User: My target is a four helix bundle protein from an Oscillospiraceae bacterium. Where does my 68-residue minibinder sit on it?

Target: MLKCIRGDIVKENKLIELSMDFSVSVLNAVDSIKGHYALINQIERSATSIGANIHEANYAQSKADFISKLQIALKETYETEYWLELFQKAGFLNEVTTKALLNQCGTIRRLLIASVNTAKNNK

Starting binder: REEIISLILQGGGENATKALKKMREMSREEAEEVVEEAKRIAKERGLKKAEKYIIVIEIQLLMLFLPD

In silico complex, binder last:
């Protein structure tokens, strides 16, 4: 995965792994949708921003910066869940695909909530 | 050391918070060693609750020794 970026080994953790897998799953799921490109751009941005912000948290320079990056990632999970529900109701994604993606997103969301709360209690 | 591992293996957010508070008083290297040992034990014993909270603890180690 994303290791040894500047000669330093980036610490792997489950949250990084799950968020990367989710980003790929969303990109693959929307790849077959024709039209609606502004909406597709929105879900792609929010979904991939989850992992991007988790990745940036690994390079935080302060506890406040770390918490801020995780809070941004958490905000993006709520936005992504909204887009997934919209895409299902509009018929862009079927129920099976949507359920799988919502399950992946929810796992990440719950880990982010726990991580932010724990970080605030140990700040 | 053994007290911290015991807290981690019990699982749960309260025990994770207690373990992190104790680990902030040691070096980063020592804390990383403690968590890796707890992770190995939890995996060997199939302690799913502990495994979940070890993920949270590993995330917290990224910031535990950073300045405020």
């Amino acid at each position: 995965m994303l290791k040894c970026i500047r000669g330093d080994i980036v610490k792997e953790n489950k949250l990084i792994e799950l968020s990367m897998d989710f980003s790929v799953s969303v990109l693959n799921a929307v790849d077959s949708i024709k039209g609606h490109y502004a909406l597709i751009n929105q879900i792609e941005r929010s979904a991939t921003s989850i992992g991007a912000n988790i990745h940036e948290a690994n390079y935080a320079q302060s506890k406040a910066d770390f918490i801020s990056k995780l809070q941004i990632a958490l905000k993006e999970t709520y936005e992504t869940e909204y887009w997934l529900e919209l895409f299902q109701k509009a018929g862009f994604l079927n129920e099976v695909t949507t359920k799988a993606l919502l399950n992946q997103c929810g796992t990440i969301r719950r880990l982010l909530i726990a991580s932010v709360n724990t970080a605030k209690n140990n700040k | 050391r053994e007290e911290i591992i015991s807290l981690i293996l019990q699982g749960g957010g309260e025990n994770a918070t207690k373990a992190l508070k104790k680990m902030r008083e040691m070096s980063r290297e020592e804390a990383e060693e403690v968590v890796e040992e707890a992770k190995r034990i939890a995996k060997e014993r199939g302690l799913k609750k502990a495994e979940k909270y070890i993920i949270v603890i590993e995330i917290q180690l990224l910031m535990l020794f950073l300045p405020d």

Advisor: Mainly through its fourth helix and tail, it covers target helix residues including L15, K63, F66, A114 and A119, plus the loop from A60 to S62. All structures and outcomes here are computed predictions, untested by experiment. Each round is compared with the reference, the best design so far.

User: What comes of changing the binder's Q to V at position 60 and M to F at position 63?

Advisor: In helix 4, Q60 hydrogen-bonds to the backbone of target S115 and A119, while M63 touches target K63, F66 and A119. The pair ranks far higher and becomes the reference. V60 rests against target S115, T118 and A119, and F63 adds target I67, N122 and K123. Better nonpolar packing probably helps, though neither replacement is isolated.

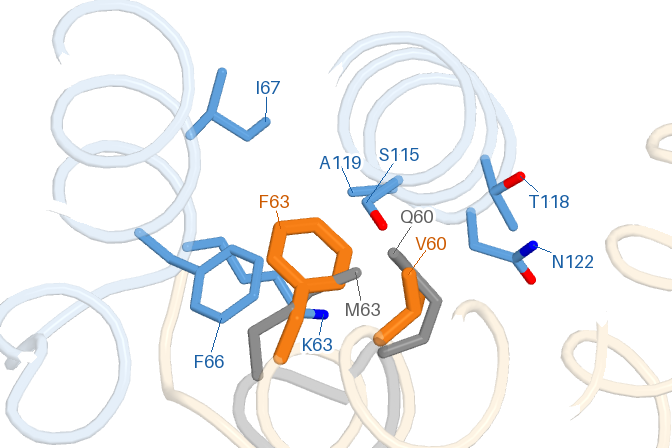
Q to V at position 60 and M to F at position 63 near target F66 and A119, with old side chains gray, new ones orange and target residues blue. Each close-up shows one of several predicted models, with close polar atoms joined by dashes; a bond that most other predictions lack is treated as absent in the text.

User: And G to E at position 13 with L to P at position 62?

Advisor: G13, in helix 2, has no lasting contact; L62 touches target N58. The predicted effect is positive, so both carry forward. E13 grazes target N117, T118 and N121, and P62 loses contact, but binder P67 gains target Q61 and S62. Proline may reposition the tail.

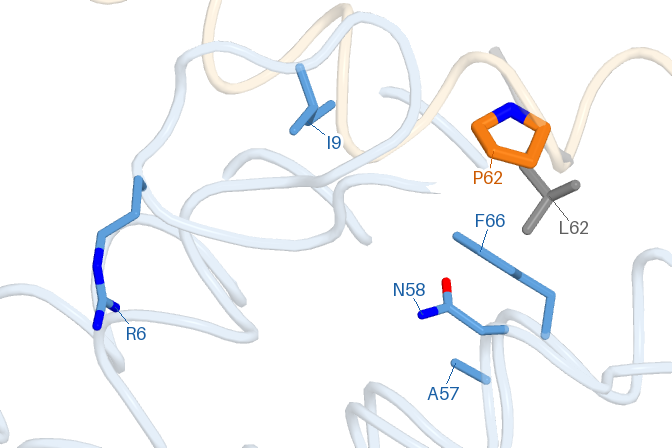
L to P at position 62, near target N58 and F66.

User: What about I to E at position 59 and F to H at position 63?

Advisor: I59 meets target N13 and L15; F63 covers the patch around target I67. This variant is inferior by the score. E59 hydrogen-bonds to target N13 but puts charge beside L15, F66 and L70, while H63 keeps only target F66. Polar groups probably suit this greasy surface poorly.

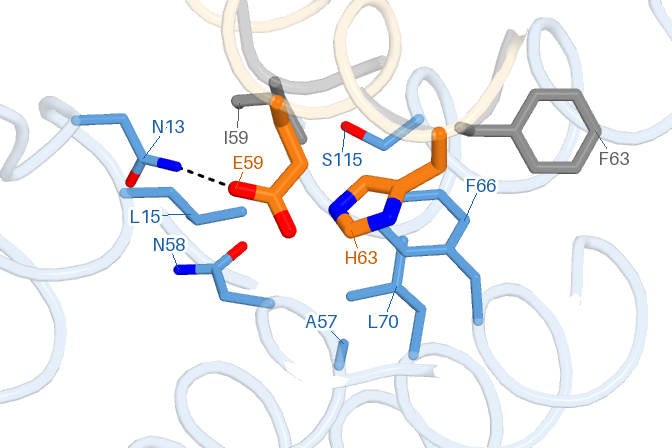
I to E at position 59 and F to H at position 63, near target N13, L15 and F66.

User: K to R at position 21 and L to F at position 66?

Advisor: K21's backbone hydrogen-bonds to target N122, and the tail's L66 lies against target A60, S62, K63 and F66. The result is a far poorer predicted binder. It cannot be placed reliably on the target, so contacts offer no explanation.

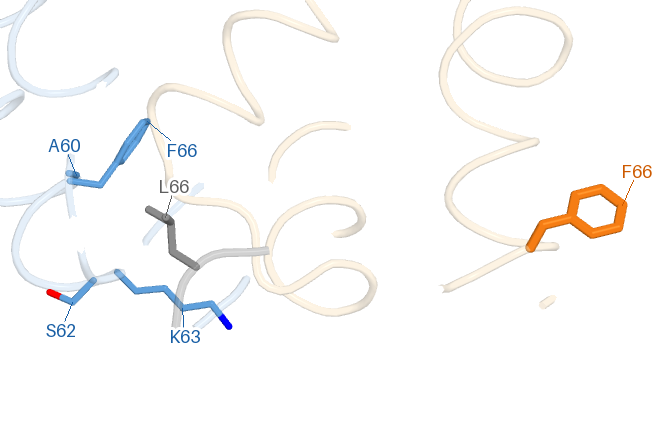
L to F at position 66, overlaid on the reference pose beside target A60, S62, K63 and F66.

User: How do I to F at position 59 and V to Q at position 60 fare?

Advisor: I59 contacts target N13 and L15, and V60 target S115, T118 and A119. The design ranks far lower. F59 reaches further, to target I54 and L70, and Q60 forms hydrogen bonds, but binder F63 loses target I67 and A119. The added bulk may displace it.

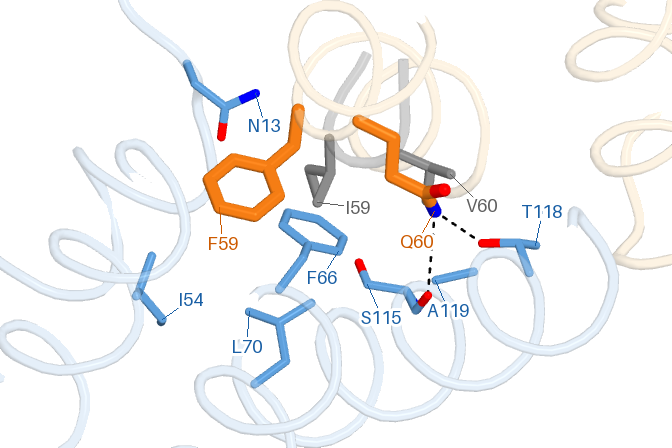
I to F at position 59 and V to Q at position 60, near target I54, L70 and T118.

User: E to P at position 13 and L to K at position 47?

Advisor: E13 only skims target N117, T118 and N121; L47, in a loop, has no stable partner. This pair is superior by the score and becomes the reference. Neither new residue holds a contact, but binder L20 gains target N122 and binder Y53 gains target A114, suggesting an indirect benefit.

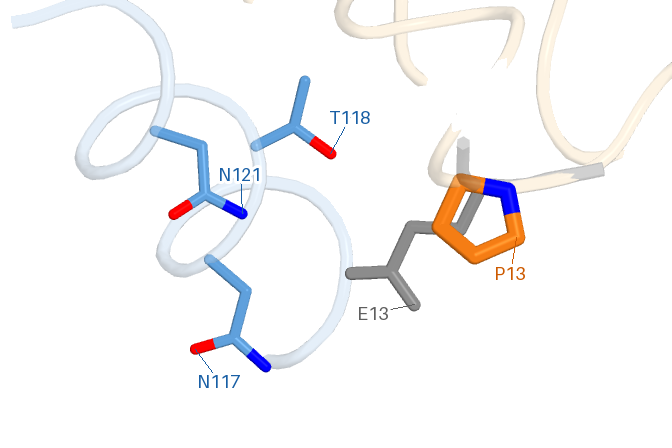
E to P at position 13, near target N117, T118 and N121.

User: What follows from V to A at position 60 and D to Y at position 68?

Advisor: V60 sits against target S115, T118 and A119, and the terminal D68 forms a salt bridge with target K63. The predicted effect is strongly negative. Binder A60 hardly reaches the target, and Y68 leans on target K63 and K123 without pairing charges. Either loss could be responsible.

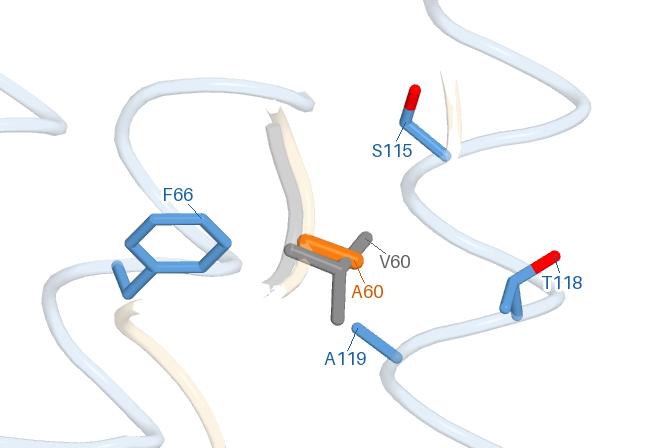
V to A at position 60, near target S115, T118 and A119.

User: Y to T at position 53 and F to E at position 63?

Advisor: Y53 touches target A114, while F63 spans target K63, F66, I67, A119, N122 and K123. The variant is far inferior by the score. T53 loses contact and E63 retains only target K63 and F66. A carboxylate probably substitutes badly for the ring's nonpolar surface.

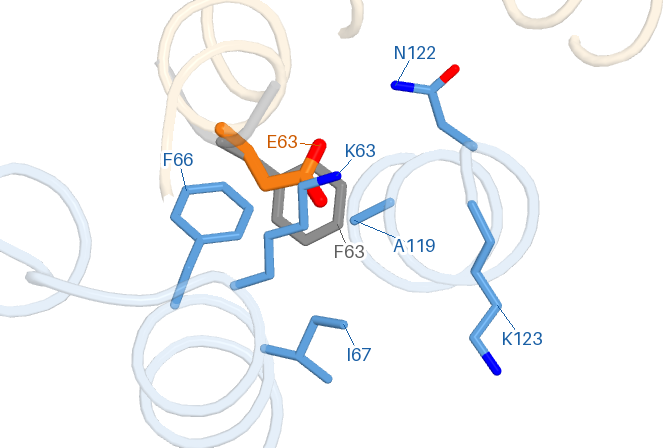
F to E at position 63, near target K63, F66 and I67.

User: And T to Y at position 17 with K to L at position 21?

Advisor: From helix 2, T17 meets target N121 and K21's backbone bonds to target N122. This ranks lower. Y17 touches both target asparagines, but L21 merely brushes N122, so the missing hydrogen bond may matter.

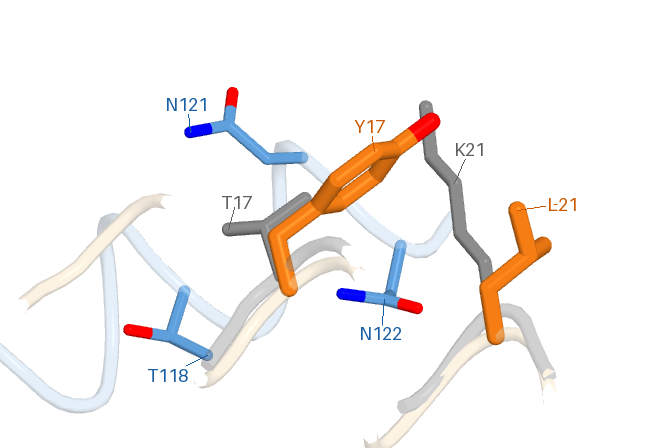
T to Y at position 17 and K to L at position 21, near target N121 and N122.

User: T to S at position 17 and I to P at position 59?

Advisor: T17 rests on target N121, and I59 on target N13 and L15. Together the replacements give a much poorer predicted binder. P59 keeps those partners, but S17 only grazes target N122, and binder K21, Y53 and V56 each lose a contact. Proline here may distort helix 4.

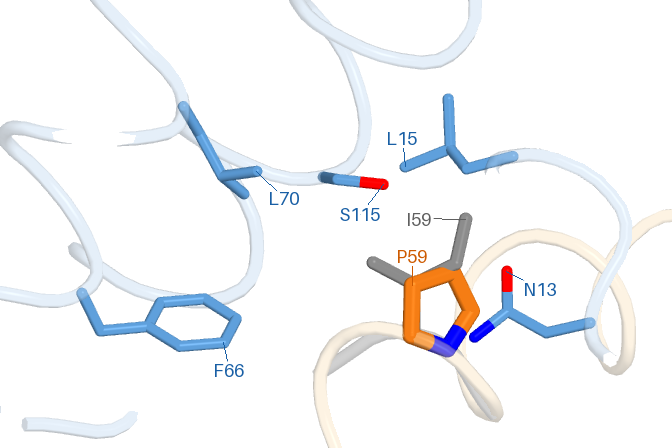
I to P at position 59, near target N13 and L15.

User: What about E to T at position 32 and D to E at position 68?

Advisor: E32, in helix 3, brushes target K11; D68 pairs with target K63. The ranking is essentially unchanged, and the reference stays. T32 has no regular contact, while E68 preserves the salt bridge, suggesting that either acid serves.

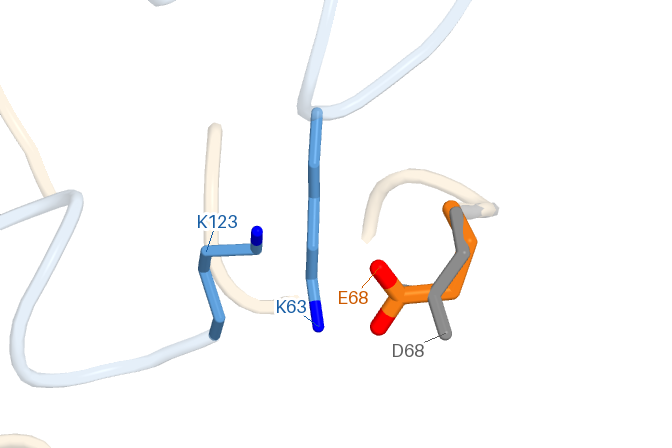
D to E at position 68, near target K63 and K123.

User: K to Y at position 52 and Y to F at position 53?

Advisor: K52 skims target R110, L111 and A114, and Y53 touches that same alanine. The predicted effect is neutral, and neither is kept. Y52 settles against target L111 while F53 loses contact, possibly an even trade.

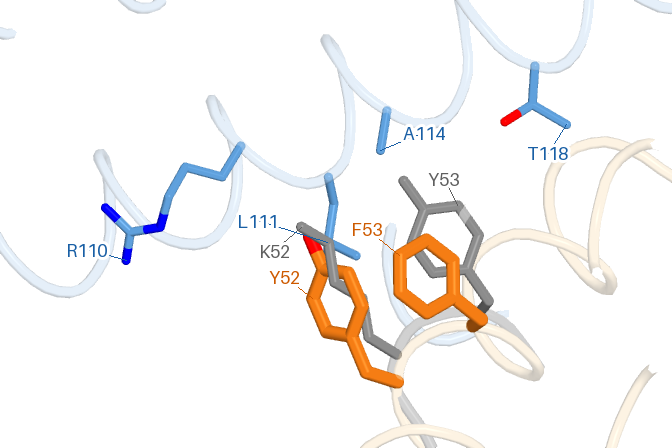
K to Y at position 52 and Y to F at position 53, near target L111 and A114.

User: How about K to R at position 39 and F to I at position 63?

Advisor: K39, in helix 3, has no persistent contact; F63 occupies the patch around target I67. The design ranks about level, leaving the reference in place. R39 approaches the similarly charged target K11. I63 holds target K63, F66, I67 and A119, so an aromatic ring seems dispensable.

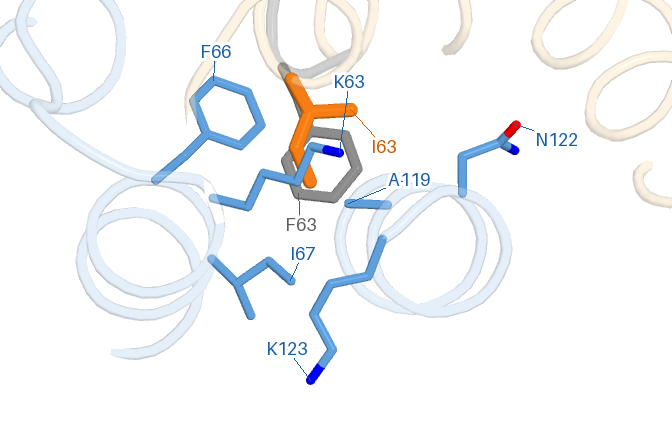
F to I at position 63, near target F66, I67 and A119.

User: F to Q at position 63 and P to S at position 67?

Advisor: F63 covers that same patch; P67 touches target Q61 and S62 and bonds backbone to backbone with target K63. This is a poorer predicted binder. Q63 loses target I67, N122 and K123, and S67 keeps only the hydrogen bond. Reduced packing is the likely cost.

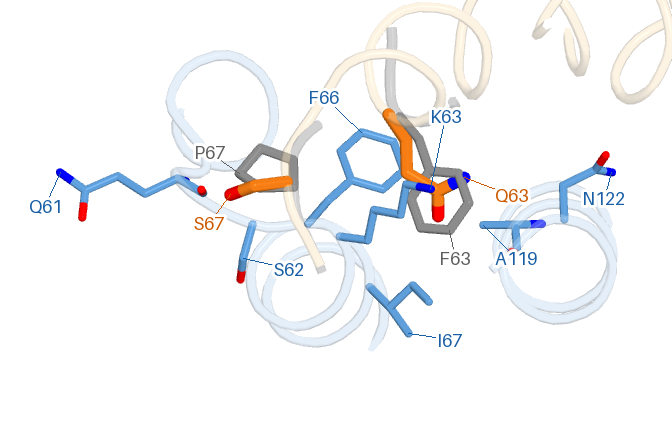
F to Q at position 63 and P to S at position 67, near target Q61, K63 and I67.

User: L to F at position 20 and K to M at position 52?

Advisor: L20 meets target N122, and K52 lightly touches target R110, L111 and A114. The predicted effect is negative. F20 adds target T118, but M52 makes no lasting contact, and binder T17, K21 and Y53 lose theirs. The ring may nudge helix 2 aside.

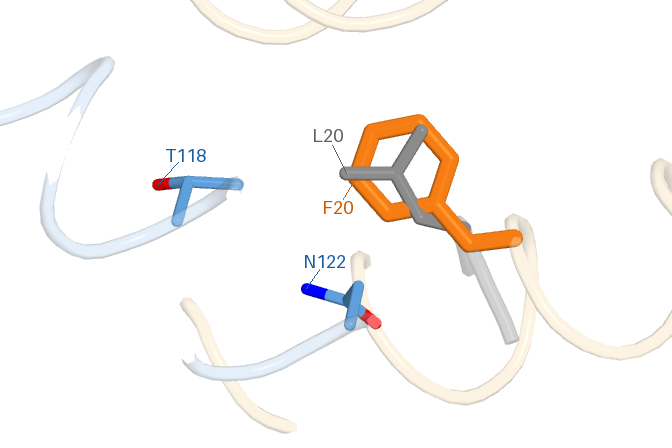
L to F at position 20, near target T118 and N122.

User: R to E at position 28 and E to D at position 36?

Advisor: Neither of these helix 3 residues engages the target steadily. The variant is comparable by the score and is not adopted. The new residues also stay clear, which probably explains the tie.

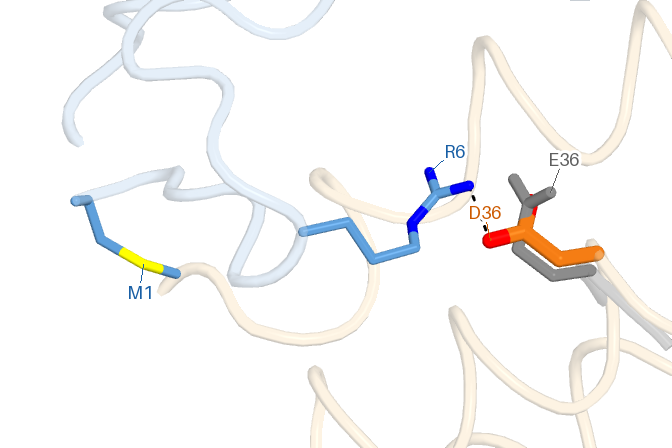
E to D at position 36, with target M1 and R6.

User: And K to R at position 52 with F to V at position 63?

Advisor: K52 grazes target R110, L111 and A114; F63 fills the patch around target I67. The pair ranks lower. R52 just brushes target L111, and V63 keeps only target K63 and F66. Valine is nonpolar but apparently too short.

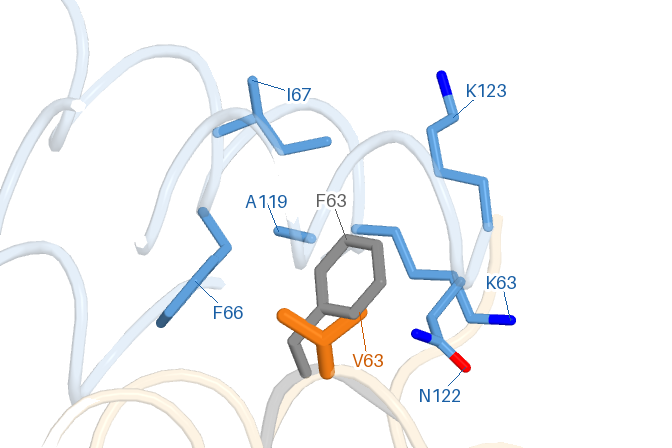
F to V at position 63, near target F66, I67 and A119.

User: Which design is best overall, and what does this target want?

Advisor: The reference from round six, which ranks far higher than the start and carries P13, K47, V60, P62 and F63.

Its sequence: REEIISLILQGGPENATKALKKMREMSREEAEEVVEEAKRIAKERGKKKAEKYIIVIEIVLPFLFLPD

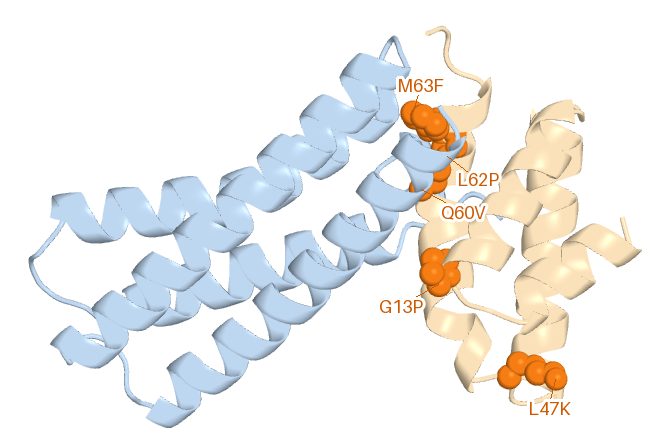
The final complex, with the target pale blue, the binder pale orange and side chains that differ from the start as orange spheres.

The predictions favor a nonpolar face on binder helix 4: isoleucine at 59 against target L15, valine at 60 against target T118 and A119, and phenylalanine or isoleucine at 63, reaching target I67. They also favor keeping the tail's L66 and P67, an acid at 68 for target K63, and helix 2's contacts with target N121 and N122.

Since replacements come in pairs, individual roles remain inferences. Still, the predictions argue against polar or short residues at 63, charge, bulk or proline at 59, and alanine or glutamine at 60. A larger side chain seems a poor trade when its extra contacts cost neighboring residues theirs.